The surface covered by the binder was a mostly helical face of the Topo IIA-type catalytic domain of type 2 DNA topoisomerase 6 subunit A from Methanosarcina mazei. Aromatic and aliphatic side chains lined it, with charged residues and loops alongside. Every structure and binding outcome described here came from computation, and nothing was measured.

Target sequence: KGDALAREKLLEIAEKIYNQFEEEVVPSVSLPSRTKANLEYSDESDVWVYGDRESERSAKTVKGAFQLLKTTYATDFLINEHLARNRGSTLRELYYISEGWDYAKFKEQGESDRLIEDLEILTSLQREYFHMRPEEDGA

Starting minibinder, 70 residues: SFNYRRALLLIARTLSQLVMDDIEYKQDTTRAAKSLYRRARRMKKRAEEGLEEVEAEEAEYNRRTGRKPR

A model of the two together, with the target as the first chain:
Amino acid sequence: KGDALAREKLLEIAEKIYNQFEEEVVPSVSLPSRTKANLEYSDESDVWVYGDRESERSAKTVKGAFQLLKTTYATDFLINEHLARNRGSTLRELYYISEGWDYAKFKEQGESDRLIEDLEILTSLQREYFHMRPEEDGA
Amino acid sequence: SFNYRRALLLIARTLSQLVMDDIEYKQDTTRAAKSLYRRARRMKKRAEEGLEEVEAEEAEYNRRTGRKPR
């Protein structure tokens, strides 16, 4: 049941971008800006949360197009390798898996971290729903 | 630029395949799903053709400007 929900939420992202292509609209998604200037302290929850500032992953620029491409490839990977095959990966493993994505490969470990955070925000699901495994403690 | 077109075409190809896969997974045989499947298949085919064109245009540009292919 959790896998079906995760699949549904990931496909919603894919469908939103796909529909923009069919409508001949430059595809984009919006996310909260993940900057220190956008962090707000919540007295109620005693944690930092992102405020009203947003950033856009838009194909209006080459940089935005490649950010969307990486999101697309990761979404495809999570659906077809993790969910469909009941497999999982750590963030470090995902980084190395991306080396097979050619133009969409991550340039460094932090990029895979940020992309998974993007997907959590976009789906409102924690990464464990996508079969992301925690990093192992030191040996 | 060649990189910009390539990125958009790769996105379109991948998402078109995901749409087709989802229709197959759900075994959705409604008229709307069949129509969407055909449109997604057409978009995927056009994206694949566009990628071949980008590669050909980039190769010709590199030849004419003396850049070595990788």

The binder's first helix lay along this face, with Y4 beside target A59 at one end and D22 forming a salt bridge with target R7 at the other. Its second helix covered target Y18 and E22. Each design was a single mutation of the template, meaning the best binder so far, and was compared with it.

The M43V variant's engagement with the target likely remained steady. On the second helix, methionine had reached target Y18, F21 and E22, whereas the shorter valine reached only Y18. The extra reach appeared dispensable, and the starting binder remained the template.

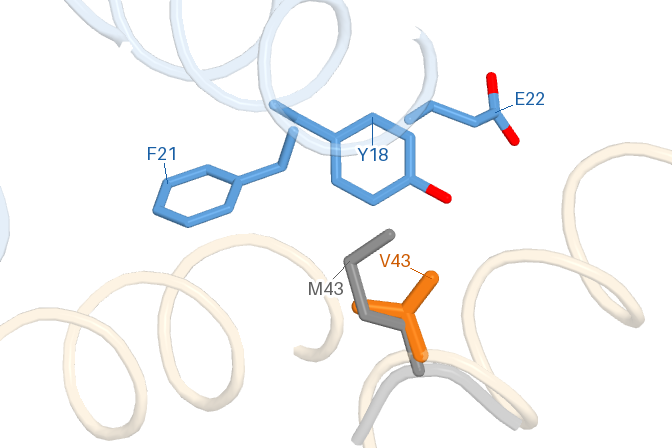
M43V beside target Y18, F21 and E22, with the old side chain gray, the new one orange and target residues blue. Dashes in these pictures mark polar contacts in a single prediction; the text counts only contacts that most of the models share.

According to the prediction, the I11F variant bound worse than the template. On the first helix, isoleucine had rested against target F21, L68 and L69. Phenylalanine added I17 and T72, but binder A7 lost target A65 and binder T14 lost target D76. The rigid ring may have disturbed how the helix sat, and it was not kept.

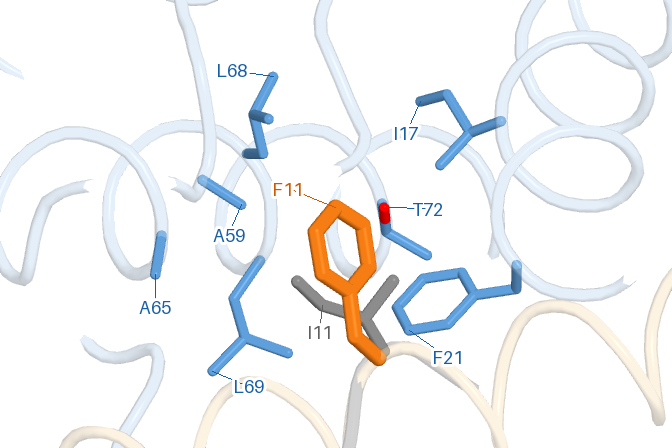
I11F among target I17, F21, L68, L69 and T72.

Introduced into this binder, A12I was a large predicted setback for binding. Alanine had sat against target F21, and with isoleucine the binder could not be placed reliably. This first-helix site probably lacked room for a branched side chain, and alanine stayed.

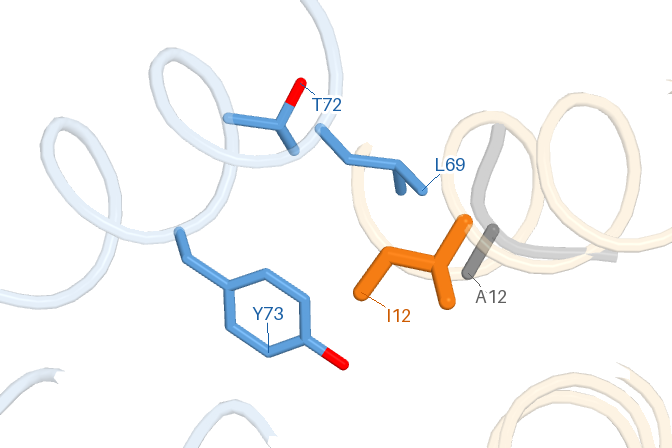
A12I near target L69, T72 and Y73, with the old binder laid onto the new pose.

The A7F variant's engagement with the target likely intensified. Alanine, on the first helix, had touched target A65 and F66; phenylalanine kept both and extended to L69 and Y103, plausibly filling vacant hydrophobic space. Binder F2 also joined the interface, while binder N3 and Y4 gave up some packing. This design became the template.

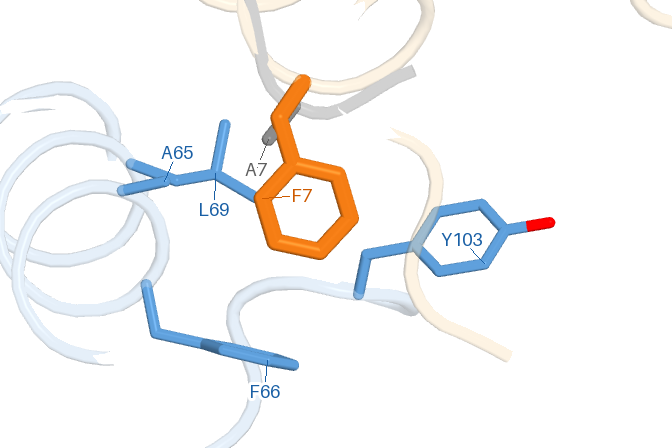
A7F with target A65, F66, L69 and Y103.

The I11M variant was predicted to bind better than the template. Methionine retained target F21, L68 and L69 and lost T72, which isoleucine touched in this template, so the contacts alone did not explain the gain. A flexible, unbranched chain may have fitted more easily than isoleucine or phenylalanine. I11M was carried forward with A7F.

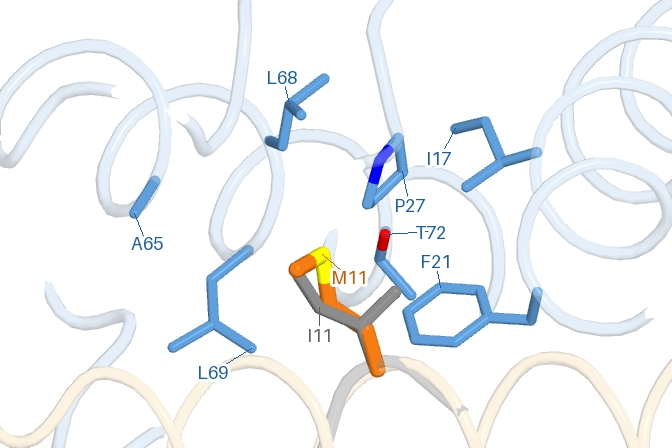
I11M among target F21, L68, L69 and T72.

L15R was a large setback for modelled binding. Leucine, midway along the first helix, had nestled among target A14, I17, Y18, F21 and T72, and arginine left no dependable pose. Burying a charge in such oily surroundings was probably too costly, and the template stood.

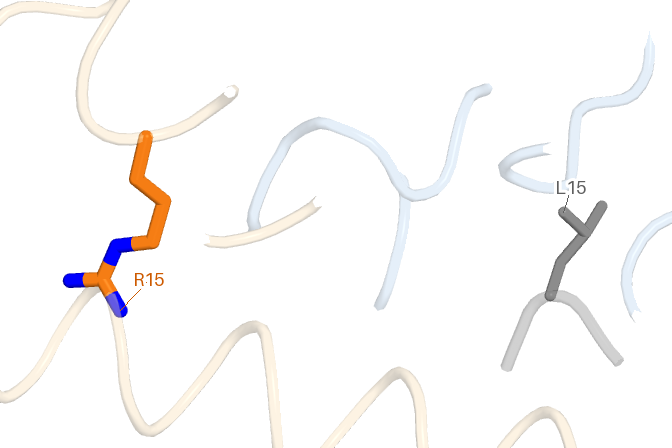
L15R, with the old binder laid onto the new pose and no target residue close enough to draw.

With L15V, engagement likely held steady. Valine kept leucine's partners except target T72, and binder L18 picked up target A14. A smaller aliphatic residue seemed sufficient, but offered no reason to replace leucine.

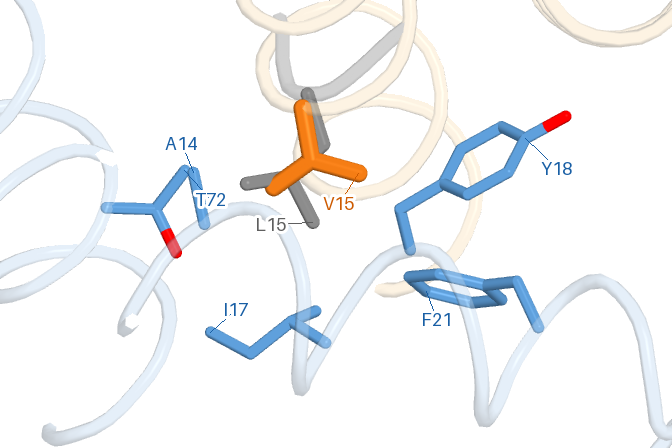
L15V among target A14, I17, Y18, F21 and T72.

According to the prediction, the Y4L variant bound far worse than the template. Here tyrosine had hydrogen-bonded to the backbone of target K60, and with leucine the binder's placement became uncertain. Leucine's side chain cannot make that bond, so the helix may have lost an anchor. Tyrosine was retained.

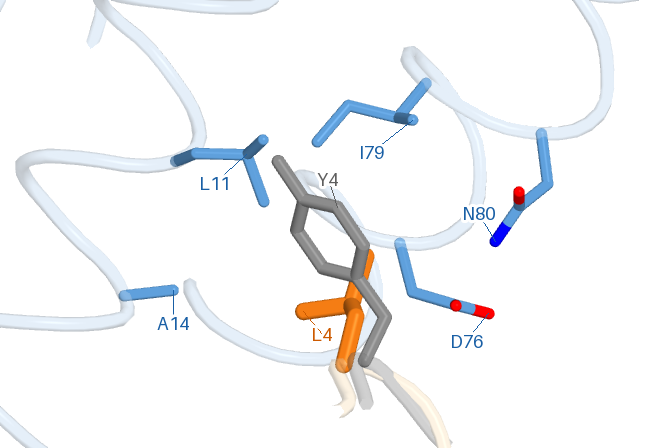
Y4L near target L11, A14, D76, I79 and N80, with the old binder laid onto the new pose.

Introducing L15W was a predicted setback for binding. Tryptophan gained target I13 and T75 and a hydrogen bond to T72, but abandoned Y18 and F21, which both leucine and valine had touched. Binder F2 also lost its packing. The bulky ring apparently fitted this site less well, and it was set aside.

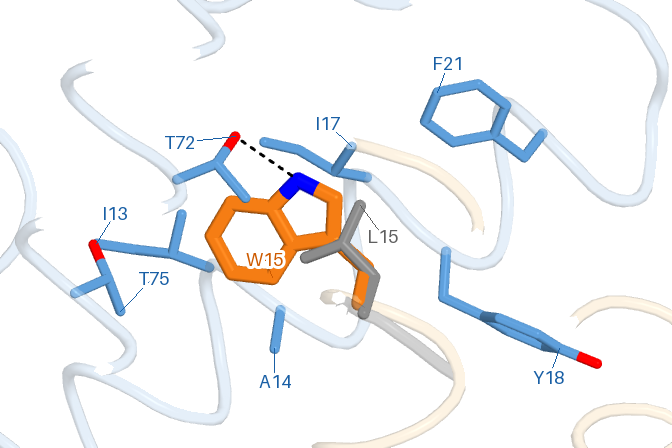
L15W with target I13, Y18, F21, T72 and T75.

The L10I variant's engagement likely faded sharply. Leucine, on the first helix, had contacted target L69 and Y103; isoleucine kept L69 but exchanged Y103 for Y73 and D102. Binder F7 lost target F66 and Y103, although binder N3 gained the latter. Branching next to the backbone may have disrupted this aromatic cluster, and leucine stayed.

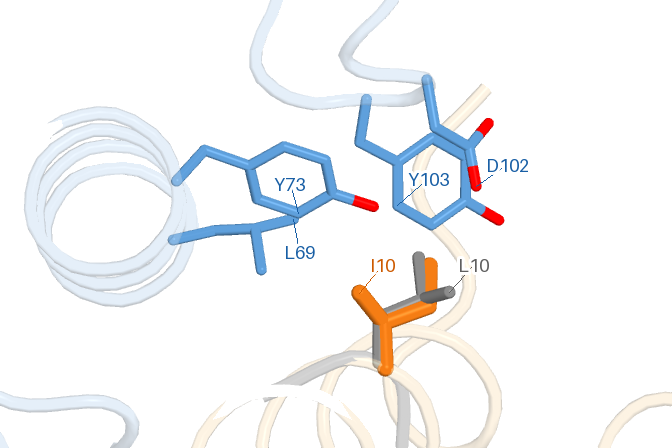
L10I with target L69, Y73, D102 and Y103.

The R6I variant was computed to bind slightly better than the template. Early in the first helix, isoleucine gave up arginine's hydrogen bond to target Y103 but still lay against that residue, suggesting that nonpolar contact sufficed. Binder Y4, F7 and M11 gained packing around target V62 and A65 as binder F2 withdrew. R6I joined the template.

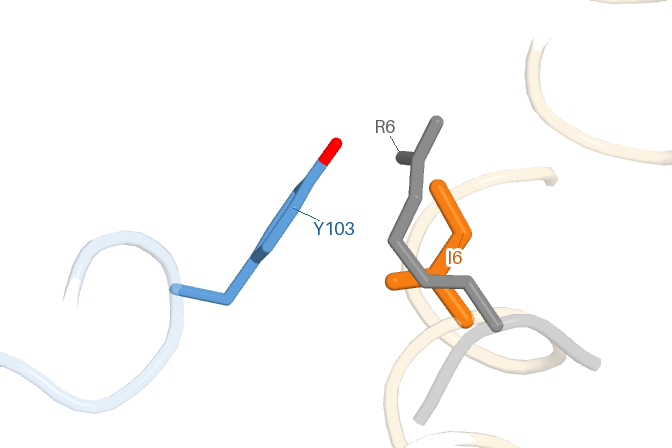
R6I beside target Y103.

In this binder, Y25E was a large predicted setback for binding. At the far end of the first helix, both residues lay against target R7, and glutamate formed no salt bridge despite its opposite charge. Tyrosine's ring may have suited arginine better, though the contacts did not explain so large a loss. The mutation was dropped.

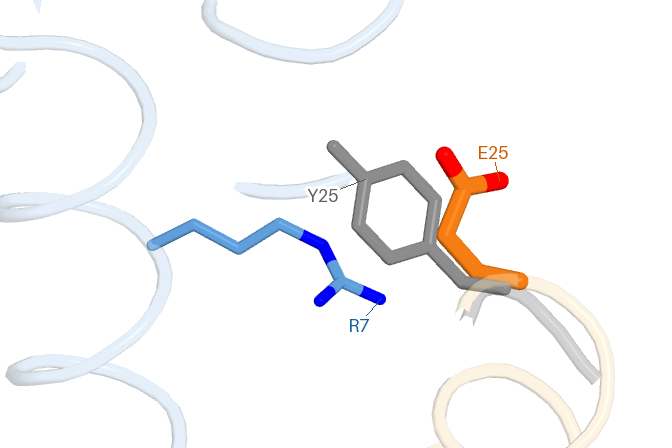
Y25E beside target R7.

The L8M variant's engagement likely remained steady. Leucine, on the first helix, had touched target F21, and methionine also reached P27 and A59, while binder R70 lost target Y103. The wider reach brought no evident benefit, so the template was unchanged.

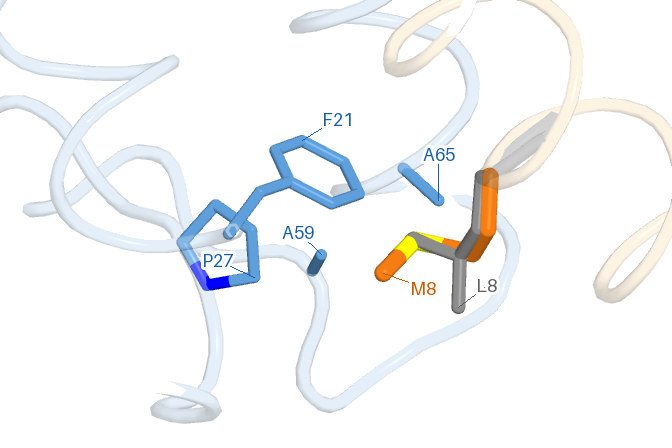
L8M with target F21, P27, A59 and A65.

According to the prediction, the M43I variant bound about as well as the template. Isoleucine kept target Y18 and E22 but lost F21. As with valine, covering Y18 seemed enough for this second-helix position, and methionine stayed.

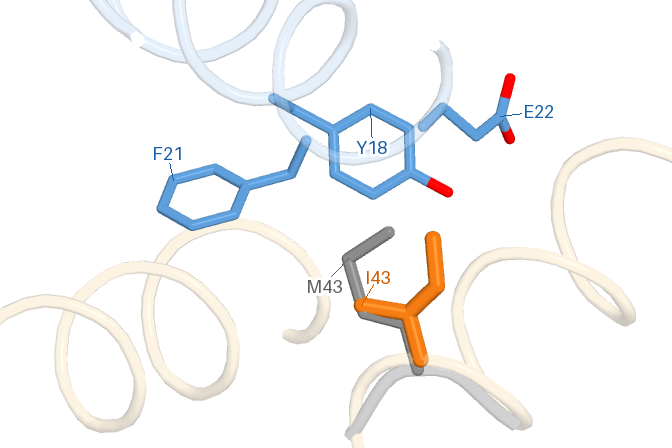
M43I beside target Y18, F21 and E22.

I6V was a large setback for computed binding. Isoleucine had leaned on target Y103, whereas valine yielded no trustworthy arrangement of the complex. Valine may have lacked the reach of isoleucine and arginine, though without a reliable pose that remained a guess. Isoleucine was kept.

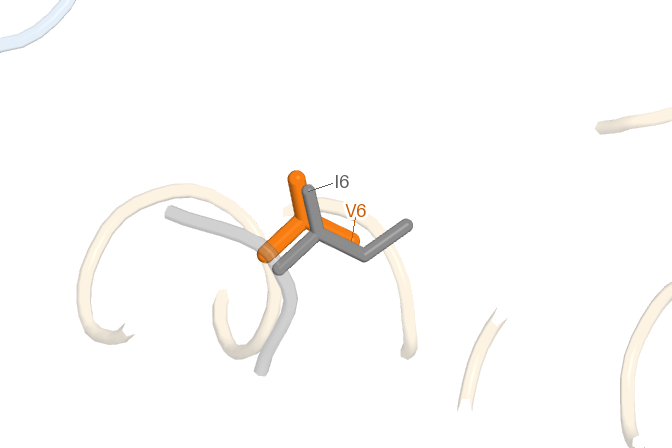
I6V, with the old binder laid onto the new pose and no target residue near enough to show.

With F7I, engagement likely changed little. Isoleucine lost target V62 but retained A65, F66, L69 and Y103, and binder N3 gained a hydrogen bond to that tyrosine. An aromatic ring therefore seemed optional, although phenylalanine remained in the template.

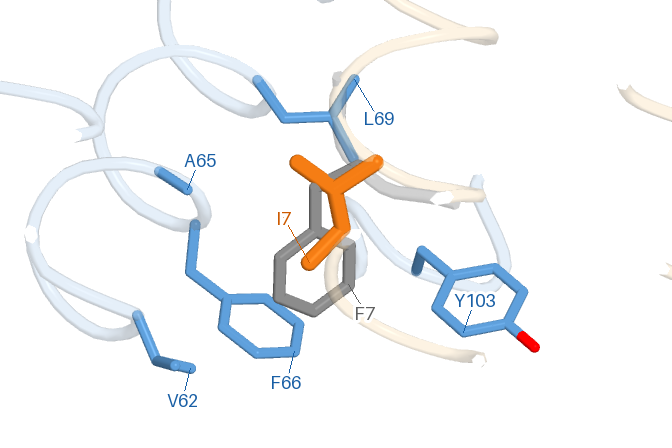
F7I among target V62, A65, F66, L69 and Y103.

The Y4V variant was predicted to bind worse than the template. Valine still touched target V62 and A65, but lost tyrosine's packing with A59 and T61 and its hydrogen bond to the A59 backbone. Together with Y4L, this suggested that the target loop favored a long side chain with a polar tip. Tyrosine stayed.

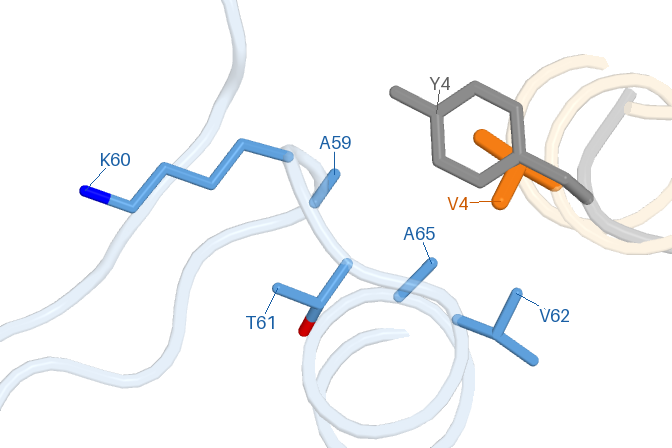
Y4V beside target A59, K60, T61, V62 and A65.

Introduced into this binder, S1W was a predicted setback for binding. At the N-terminus, serine and tryptophan each only grazed target V62, but after the mutation binder Y4 lost target T61 and V62, and binder F7 also lost V62. The added bulk may have unsettled its neighbors, and it was not adopted.

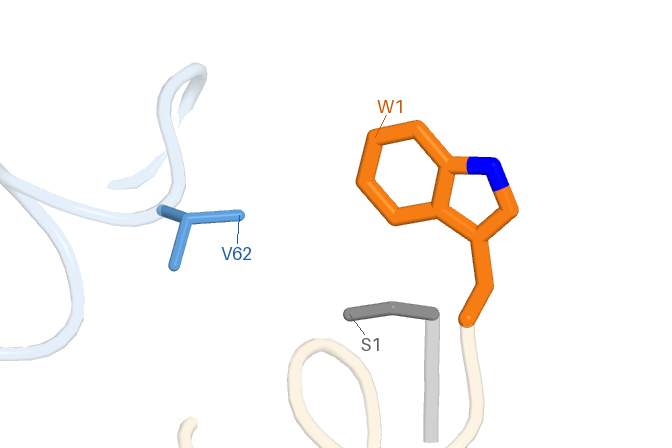
S1W near target V62.

The F7L variant's engagement likely remained steady. Leucine held target A65, F66 and Y103 while losing V62 and L69. Like isoleucine and phenylalanine, it reached target Y103 where alanine had not, which may explain their similar outcomes. The template was unchanged.

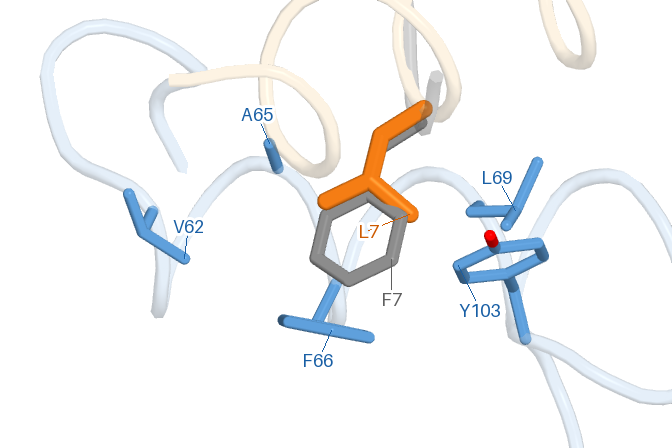
F7L among target V62, A65, F66, L69 and Y103.

The best design overall combined A7F, I11M and R6I. It was predicted to bind far better than the starting binder, with a confidently modelled interface.

Final sequence: SFNYRIFLLLMARTLSQLVMDDIEYKQDTTRAAKSLYRRARRMKKRAEEGLEEVEAEEAEYNRRTGRKPR

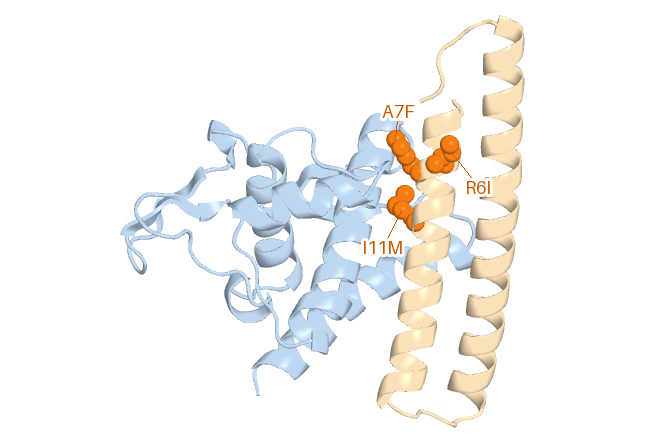
The final complex, with the target pale blue, the binder pale orange and side chains that differ from the start as orange spheres.

Against this target, the predictions favored an interface carried by a closely fitted hydrophobic face on the binder's first helix. They preferred a substantial nonpolar residue at position 7 to span target A65, F66 and Y103, with isoleucine at 6 and leucine at 10 also contacting that tyrosine. Around target F21, they favored flexible methionine at binder position 11, small alanine at 12, and leucine or valine at 15. Tyrosine suited both ends, at binder position 4 against the target's loop backbone and at 25 against target R7. Binder positions 8 and 43 tolerated the hydrophobic alternatives tried.

The predictions disfavored large rings at binder positions 1, 11 and 15, added bulk at 12, arginine at 15, glutamate at 25, and shorter aliphatic residues at 4. Even conservative changes such as L10I and I6V were costly in the models, so the shape and reach of a side chain appeared to be better guides than how many target residues it touched.